Design review of an antibody Fv against ribosomal protein bL17

The target is bL17, a protein of the large ribosomal subunit, from Buchnera aphidicola subsp. Baizongia pistaciae.

Target sequence: MRHRKIGRRFNKSATHVKAMLKNMVCSLFRYEMIKTTVSKAKELRRVAEPLITCAKIDSVANRRLVFSRIRDNKIVFKLFRDLGPHFLGQFGGYTRILRCGFRSGDQAPMAYIQLINRVKNKKELVYKK

The site centres on the loop from L88 to G93, which follows the helical residues P85 and H86. This loop offers hydrophobic side chains at L88 and F91, and its glycines leave the backbone accessible. Around it lie the loop residues I57, D58, I116 and N117, the strand residue R96, and the helical residues R45 and E49.

Starting Fv: VH: QVQLQESGPGLVKPSETLSLTCTVSGFSLTDINMHWVRQAPGKGLEWLGVINNEGDTHYNTPFTSRLTISVDTSKNQFSLKLSSVTAADTAVYYCARALGGLPSHWGQGTLVTVSS VL: EIVLTQSPDFQSVTPKEKVTITCRASQSINKYVHWYQQKPDQSPKLLIKHSSELLSGIPSRFSGSGSGTDFTLTINSLEAEDAATYYCQQLVKKPVTFGQGTKLEIK

Computed backbone of the complex, before any changes:
């Protein structure tokens, strides 16, 4: 479901949109914050959050499902060893979308999308352990 | 130093609303999931709900119509409101900070008695 | 809802003995059970996360094991200060649930 709202459009074929979202999901999980348009951030959240929920239970079936969507072993490993366990006490809402102005040229509304509760938690855990 | 302190009235009348606050210090609100857990006298632990740093909430099913959990980042406070209370809501109420998804730091708890 | 059932509900034990507490989940939670200790008039204290990971500052006489649905907390040589109620907990699926508790007393 890549087009969810009136007025939100991608200028690319459905195949290109799918590949773009897959790459963006990998970037979100790798860097934990990325900048994109508001519309892409909302669509990225819809793709990324079910993968985090799936990663809460490490099973062969769940690893296969996540791999079918991401196809990057390092990101799959991070999901099941770090991100899934990190969000165990949280039920959806793993991401935050922060509007950050407009892109010059076409004036597309821009946003950061980030994983919540990560930056200081990750550093604190390292130093305390 | 991480600190959590529950506060509120010790006595609430039946059918009224129980209101509690959890005042926090010693950690960033950007790294919080705050759980509320209660324990009736002599009984086990019962999870009420959780709020994340974005204000998103999740409630235990029996409480979805009566429970409101909120955050005020300017005051470093988390709040719980439980409406239409009965004697069954008499308990010690805890807030607990989750780091890395696990409630690792608990307040001392506050007893709330529901009685006429 | 994932129900956690502990056994036993109560146990009176002699110091220096080995104590075993079990927790059974109504559905698989992989290794994501956590164990808490609650002494009288105190708030719960996290002892073990992820079935077997002992938290810093917790005595090594405590250990945990299990995966799937069956989990165990073990105290290898009970000390007097271990008299408390012990709870297992999961937070994999909403609602977060605790076991009913196991009260340990010293003979």
């Amino acid at each position: 479901m890549r087009h969810r709202k009136i007025g939100r459009r991608f200028n690319k074929s459905a195949t290109h949109v799918k590949a773009m979202l897959k790459n963006m999901v990998c970037s979100l999980f790798r860097y934990e914050m990325i900048k994109t348009t508001v519309s892409k951030a909302k669509e990225l959240r819809r793709v990324a959050e079910p993968l985090i929920t799936c990663a809460k239970i490490d099973s062969v079936a769940n690893r296969r499902l996540v791999f079918s969507r991401i196809r990057d072993n390092k990101i799959v490993f991070k999901l099941f060893r770090d991100l899934g366990p990190h969000f165990l006490g949280q039920f959806g809402g793993y991401t935050r979308i922060l509007r950050c102005g407009f892109r010059s040229g076409d004036q597309a509304p821009m946003a950061y999308i980030q994983l919540i509760n990560r930056v200081k938690n990750k550093k604190e855990l390292v130093y305390k352990k | 130093q991480v600190q959590l302190q529950e506060s509120g009235p010790g006595l609430v009348k039946p059918s009224e609303t129980l209101s509690l606050t959890c005042t926090v210090s010693g950690f960033s609100l950007t790294d919080i999931n705050m759980h509320w857990v209660r324990q009736a006298p002599g009984k086990g632990l019962e999870w009420l709900g959780v709020i994340n740093n974005e204000g998103d909430t999740h409630y235990n099913t029996p409480f979805t119509s009566r429970l409101t959990i909120s955050v005020d980042t300017s005051k470093n406070q988390f709040s719980l409101k439980l409406s239409s209370v009965t004697a069954a809501d008499t308990a010690v109420y805890y807030c607990a900070r989750a780091l890395g998804g696990l409630p690792s730091h608990w307040g001392q708890g506050t007893l709330v008695t529901v009685s006429s | 809802e994932i129900v956690l059932t502990q056994s036993p509900d109560f146990q009176s034990v002699t110091p220096k003995e080995k104590v075993t507490i079990t927790c059974r989940a109504s559905q698989s939670i992989n290794k994501y059970v956590h164990w808490y200790q609650q002494k009288p008039d105190q708030s719960p204290k996290l002892l073990i996360k992820h079935s077997s990971e002992l938290l810093s500052g917790i005595p090594s006489r405590f250990s945990g094991s299990g995966s799937g649905t069956d989990f165990t907390l073990t105290i290898n040589s009970l000390e007097a200060e271990d008299a408390a109620t012990y709870y297992c907990q999961q937070l994999v699926k909403k609602p977060v649930t605790f076991g009913q508790g196991t009260k340990l007393e010293i003979k």

Binder residues are marked HC for the heavy chain or LC for the light chain, and unmarked residues belong to the target. Numbering runs sequentially along each chain and follows no antibody scheme. However plausible they look, all structures and binding effects here are computed predictions, not measurements.

In the starting model, F91 is surrounded by HC W47, HC V50, HC H58, LC K94 and LC V96, while L88 lies against LC Y32, LC L91 and LC V92. Each step mutates the incumbent, the best design so far, and is compared with it.

Step 1. HC L102G + LC Y32A ranks better than the starting design and becomes the incumbent. In CDR-H3, HC L102 has no stable target contact, and the glycine replacing it only grazes L88. In CDR-L1, the tyrosine lies against P85 and L88, whereas alanine keeps only L88. LC H50 takes up the contact with P85, and LC N30 loses its hydrogen bond to the D58 backbone. Removing bulk may let the Fv settle more closely around L88, but neither mutation is tested alone.

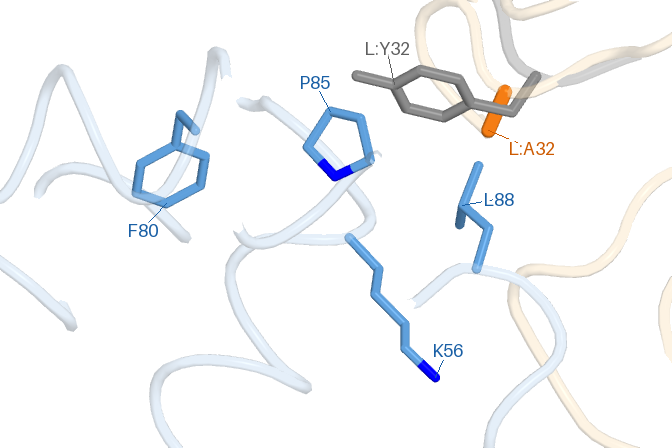
LC Y32A is shown with the old side chain in gray, the new one in orange, and target residues K56, F80, P85 and L88 in blue. Dashes in these pictures mark polar contacts in a single prediction; only those that persist from model to model count as bonds in the text.

Step 2. HC G101M gives a poorer predicted binder and is dropped. This CDR-H3 glycine makes a backbone-to-backbone hydrogen bond with H86, while methionine merely brushes H86 and L88. The Fv shifts, gaining hydrogen bonds to the F91 and G93 backbones but losing heavy-chain contacts with R96, I116 and N117. The close approach to H86 probably leaves little room for a long side chain.

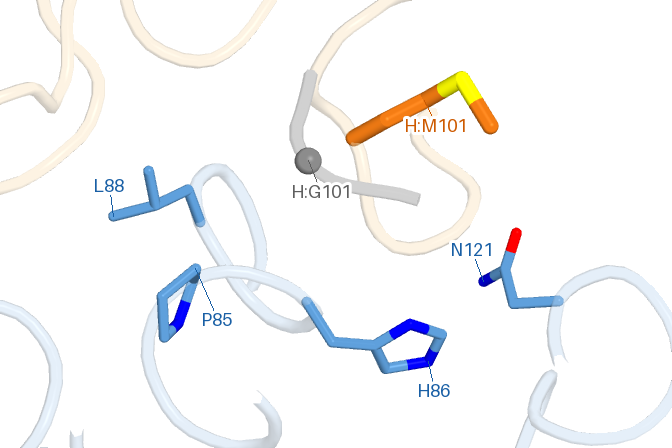
HC G101M is shown with P85, H86, L88 and N121 of the target.

Step 3. With LC K93V, the ranking is essentially unchanged, and the incumbent stays. The CDR-L3 lysine has only glancing contact with I57 and F91, and valine retains a light touch on I57. Neither side chain appears to contribute much.

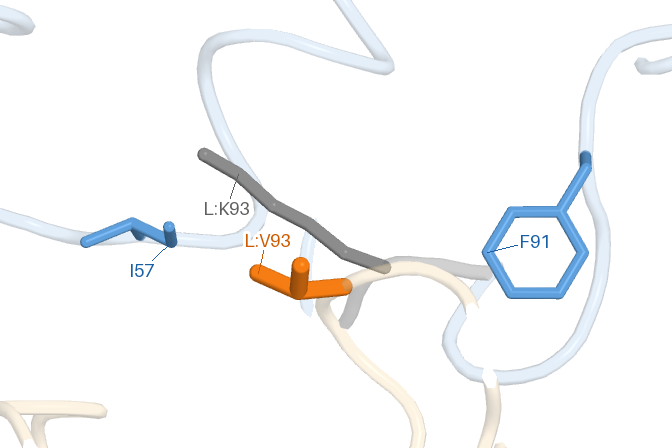
LC K93V is shown beside target residues I57 and F91.

Step 4. LC I29R ranks worse and is not kept. The CDR-L1 isoleucine makes no lasting contact with the target. Arginine just reaches I57, while nearby LC A32 loses its packing against L88. This position commonly points inward to support the loop, so a long charged residue may disturb how CDR-L1 meets the site.

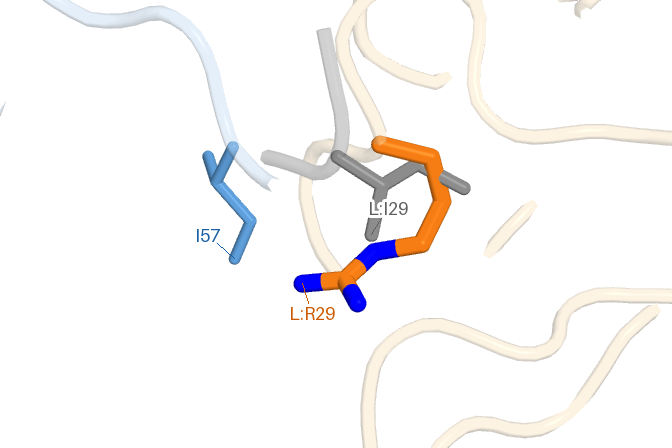
LC I29R is shown with target residue I57.

Step 5. The pair HC T30D + LC A32Y is a poorer predicted binder, and both mutations are discarded. In CDR-H1, aspartate keeps the threonine's backbone hydrogen bond to R96 and adds packing and a salt bridge with that arginine. The restored tyrosine reaches P85 as well as L88, and LC N30 again bonds to the D58 backbone. These added contacts do not explain the decline. A cost from the tyrosine's bulk would agree with step 1, but the aspartate could also be responsible.

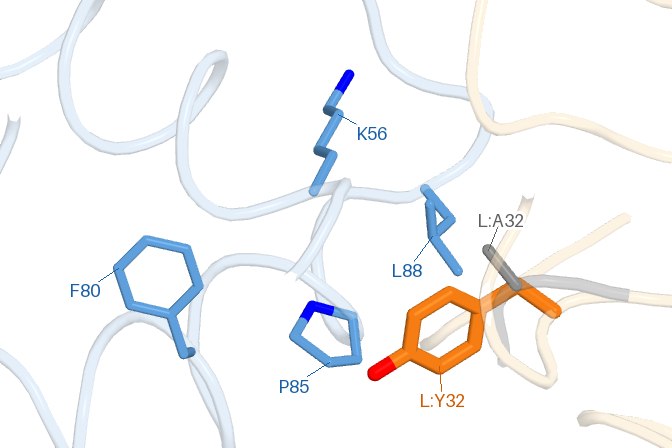
LC A32Y is shown among target residues K56, F80, P85 and L88.

Step 6. LC L55K ranks about level with the incumbent, which is retained. The CDR-L2 leucine skims V126, outside the main site, and lysine finds no regular partner. HC D31 also stops packing against N117. Neither loss carries an evident cost here.

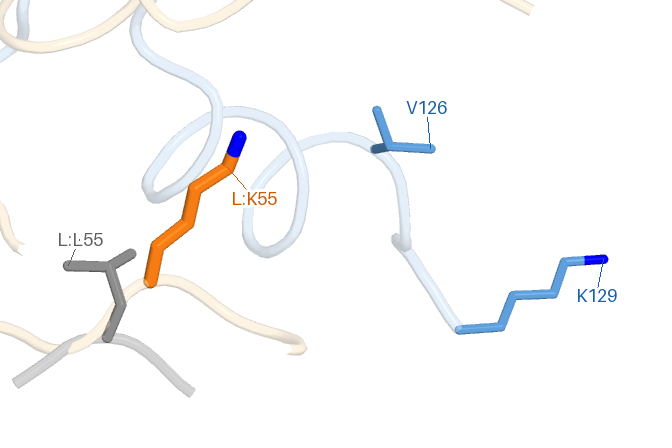
LC L55K is shown near target residues V126 and K129.

Step 7. LC L91W ranks far worse and is rejected. This CDR-L3 leucine rests against L88 and G89, and its backbone hydrogen-bonds to that of G89. Tryptophan keeps only the packing with G89. The Fv moves, losing heavy-chain contacts with R96, I116 and N117, and new hydrogen bonds to the L88 and G93 backbones do not compensate. The indole is probably too large for this central position.

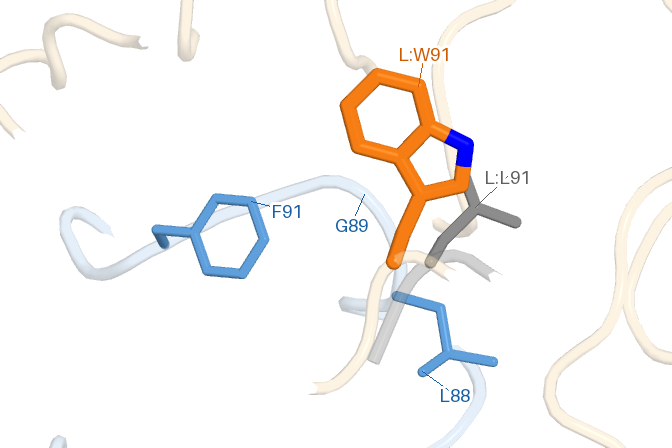
LC L91W is shown with L88, G89 and F91 of the target.

Step 8. LC L91I is a poorer predicted binder, so leucine stays. Isoleucine preserves the packing against L88 and G89 but loses the backbone bond to G89. The pose changes: HC H35 comes off G89, HC T30 loses its bond to R96, HC D31 trades packing for a hydrogen bond at N117, and HC N33 gains a bond to the F91 backbone. Since isoleucine matches leucine in size, shape seems to matter too, perhaps because branching next to the backbone hinders the pairing with G89.

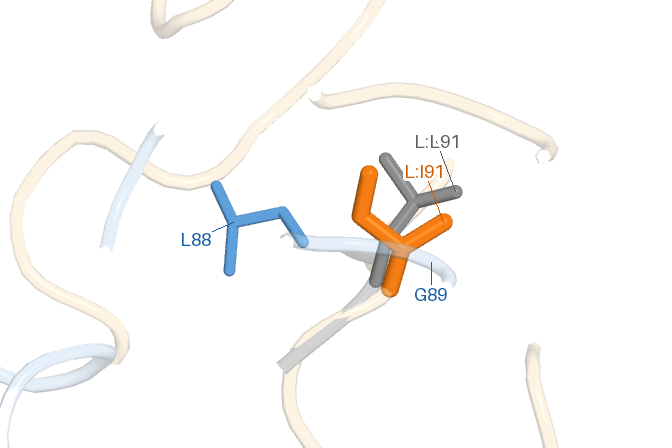
LC L91I is shown beside target residues L88 and G89.

Step 9. HC V50M + LC H50Y leaves the ranking much as it was, and neither mutation is carried forward. In CDR-H2, methionine packs against F91 as valine does. In CDR-L2, tyrosine keeps the histidine's packing with P85 and its hydrogen bond to that residue's backbone, and also reaches L88. Elsewhere HC N52 meets G92 and HC G102 pairs with the L88 backbone, while HC H35 loses G89. Both larger residues seem to be accommodated, although opposing effects could be cancelling.

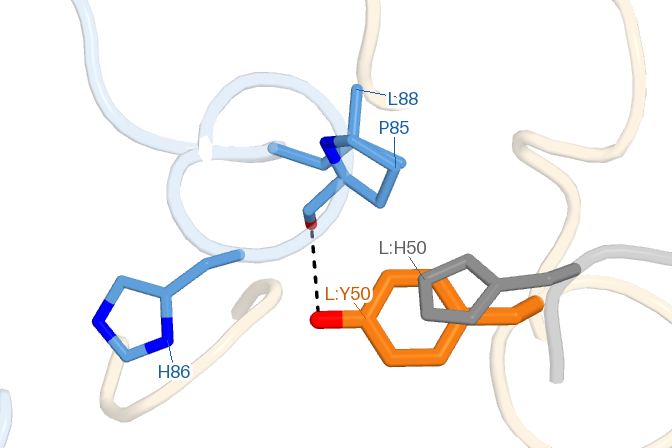
LC H50Y is shown with target residues P85, H86 and L88.

Step 10. LC N30S is a better predicted binder and takes over as the incumbent. The CDR-L1 asparagine only packs against D58, whereas serine also hydrogen-bonds to its backbone. Asparagine makes that bond in the designs with LC Y32, so the shorter serine may better suit the loop's position once alanine is there. The bond is a plausible source of the gain, though step 5 shows that having it does not guarantee one.

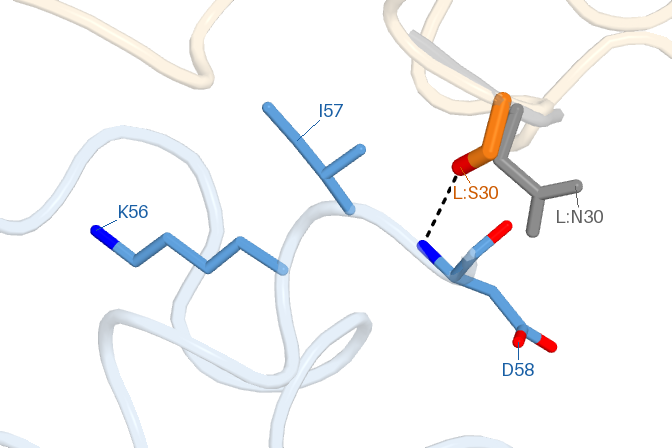
LC N30S is shown alongside target residues K56, I57 and D58.

Step 11. HC D31G + LC S30V ranks far worse, and the incumbent stands. In CDR-H1, HC D31 forms a salt bridge with R96 in the incumbent, and glycine leaves just a faint contact with N117. In CDR-L1, valine packs against I57 and D58 but has no hydroxyl to bond with the D58 backbone. Each chain thus loses a polar interaction, and the decline cannot be divided between them.

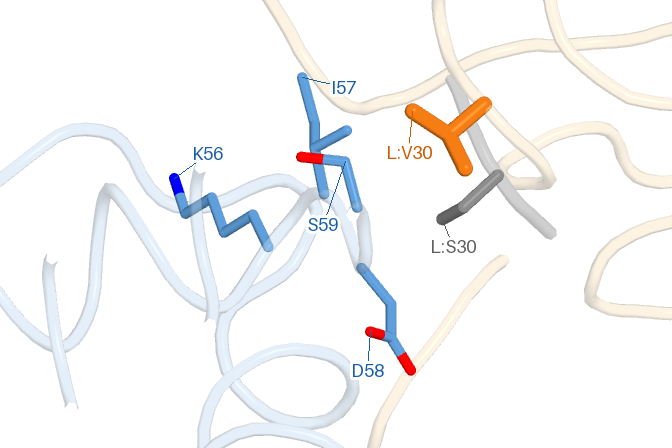
LC S30V is shown with K56, I57, D58 and S59 of the target.

Step 12. HC T30E makes no real difference to the ranking, and threonine is kept. Both residues hydrogen-bond to R96 through their own backbone, which needs no particular side chain. Glutamate forms no salt bridge despite the nearby positive charge.

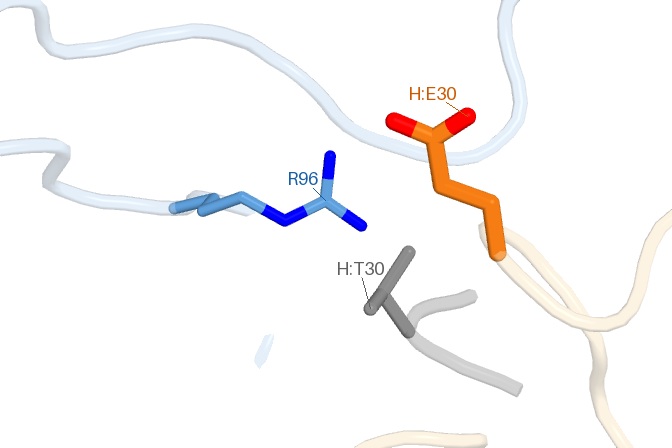
HC T30E is shown next to target residue R96.

Step 13. LC E53Y is a comparable predicted binder and is not adopted. Neither glutamate nor tyrosine engages the target consistently from this CDR-L2 position, which probably explains why exchanging a charge for a ring matters so little.

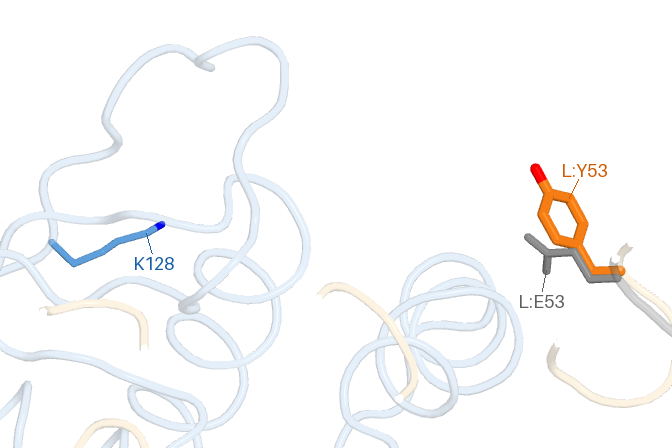
LC E53Y is shown with target residue K128.

Step 14. HC N53L ranks about even with the incumbent and does not replace it. The CDR-H2 asparagine lies against I116, while leucine holds no steady contact. The Fv repositions, and HC E54 gains a salt bridge with R96 that may offset the loss. A more hydrophobic residue near I116 does not necessarily pack against it.

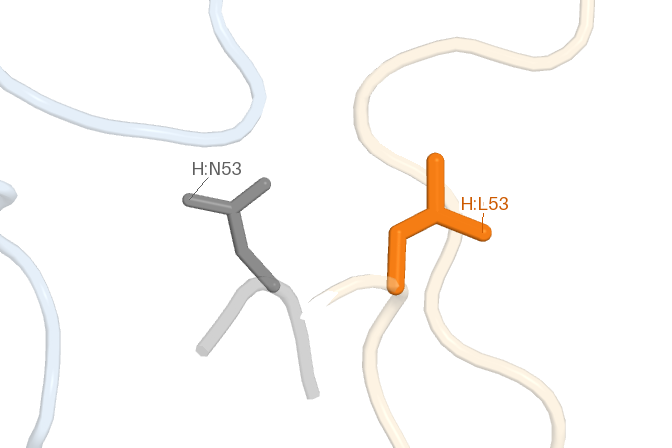
HC N53L is shown with the old binder laid onto the new pose and no target residue close enough to draw.

Step 15. HC A98L ranks far better and becomes the incumbent. The alanine, at the base of CDR-H3, has no stable target contact, and leucine only lightly touches L88 and G89. More changes around it: HC G100 gains a backbone-to-backbone hydrogen bond with L88, HC L99 replaces HC N33 against Q90, and HC D31 gains a hydrogen bond to N117. HC H58 gives up both its packing and its hydrogen bond at F91. The leucine probably acts indirectly, filling space and setting CDR-H3 against the target loop.

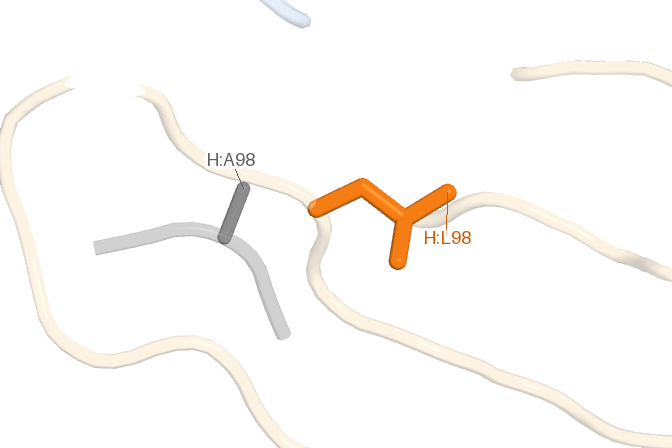
HC A98L is shown with no target residue near enough to be drawn.

The best design overall is HC A98L + HC L102G + LC N30S + LC Y32A. It is a far better predicted binder than the starting Fv, and its interface is modelled with confidence.

Final Fv: VH: QVQLQESGPGLVKPSETLSLTCTVSGFSLTDINMHWVRQAPGKGLEWLGVINNEGDTHYNTPFTSRLTISVDTSKNQFSLKLSSVTAADTAVYYCARLLGGGPSHWGQGTLVTVSS VL: EIVLTQSPDFQSVTPKEKVTITCRASQSISKAVHWYQQKPDQSPKLLIKHSSELLSGIPSRFSGSGSGTDFTLTINSLEAEDAATYYCQQLVKKPVTFGQGTKLEIK

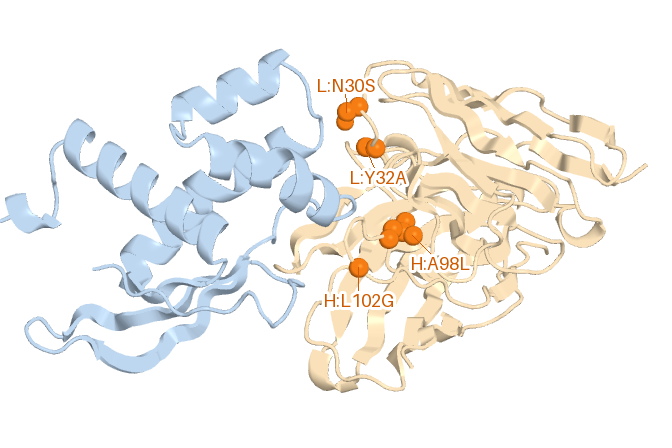
The whole final complex is shown with the target in pale blue, the binder in pale orange, and side chains that differ from the start as orange spheres.

The predictions favor a binder that follows the target backbone from H86 to F91 and covers the hydrophobic side chains along it. In the final model, HC G101, HC G100 and LC L91 pair backbone to backbone with H86, L88 and G89 respectively, while the polar side chains of HC H35 and HC N52 bond to the backbones of G89 and F91. LC A32, LC L91 and LC V92 give L88 an aliphatic surface, LC K94 and LC V96 cover F91, and LC H50 meets P85. Among the residues tried, leucine is preferred at LC 91 and HC 98, and glycine at HC 101. Small residues at HC 102 and LC 32 are favored as a pair.

At the edges, the models favor polar contacts: serine at LC 30 for the D58 backbone, aspartate at HC 31 for N117 or R96, and the backbone of HC 30 for R96. HC E54 forms a salt bridge with R45 but sits close to the like-charged E49, a trade-off that remains untested. The substitutions tried at LC 53, LC 55, LC 93 and HC 53 bring no predicted gain.

The predictions argue against a long side chain at HC 101, a bulky or beta-branched one at LC 91, arginine at LC 29, and removing the polar groups at HC 31 and LC 30 together. Extra contacts alone are a poor guide, and the favored designs preserve the backbone pairing with H86 and G89.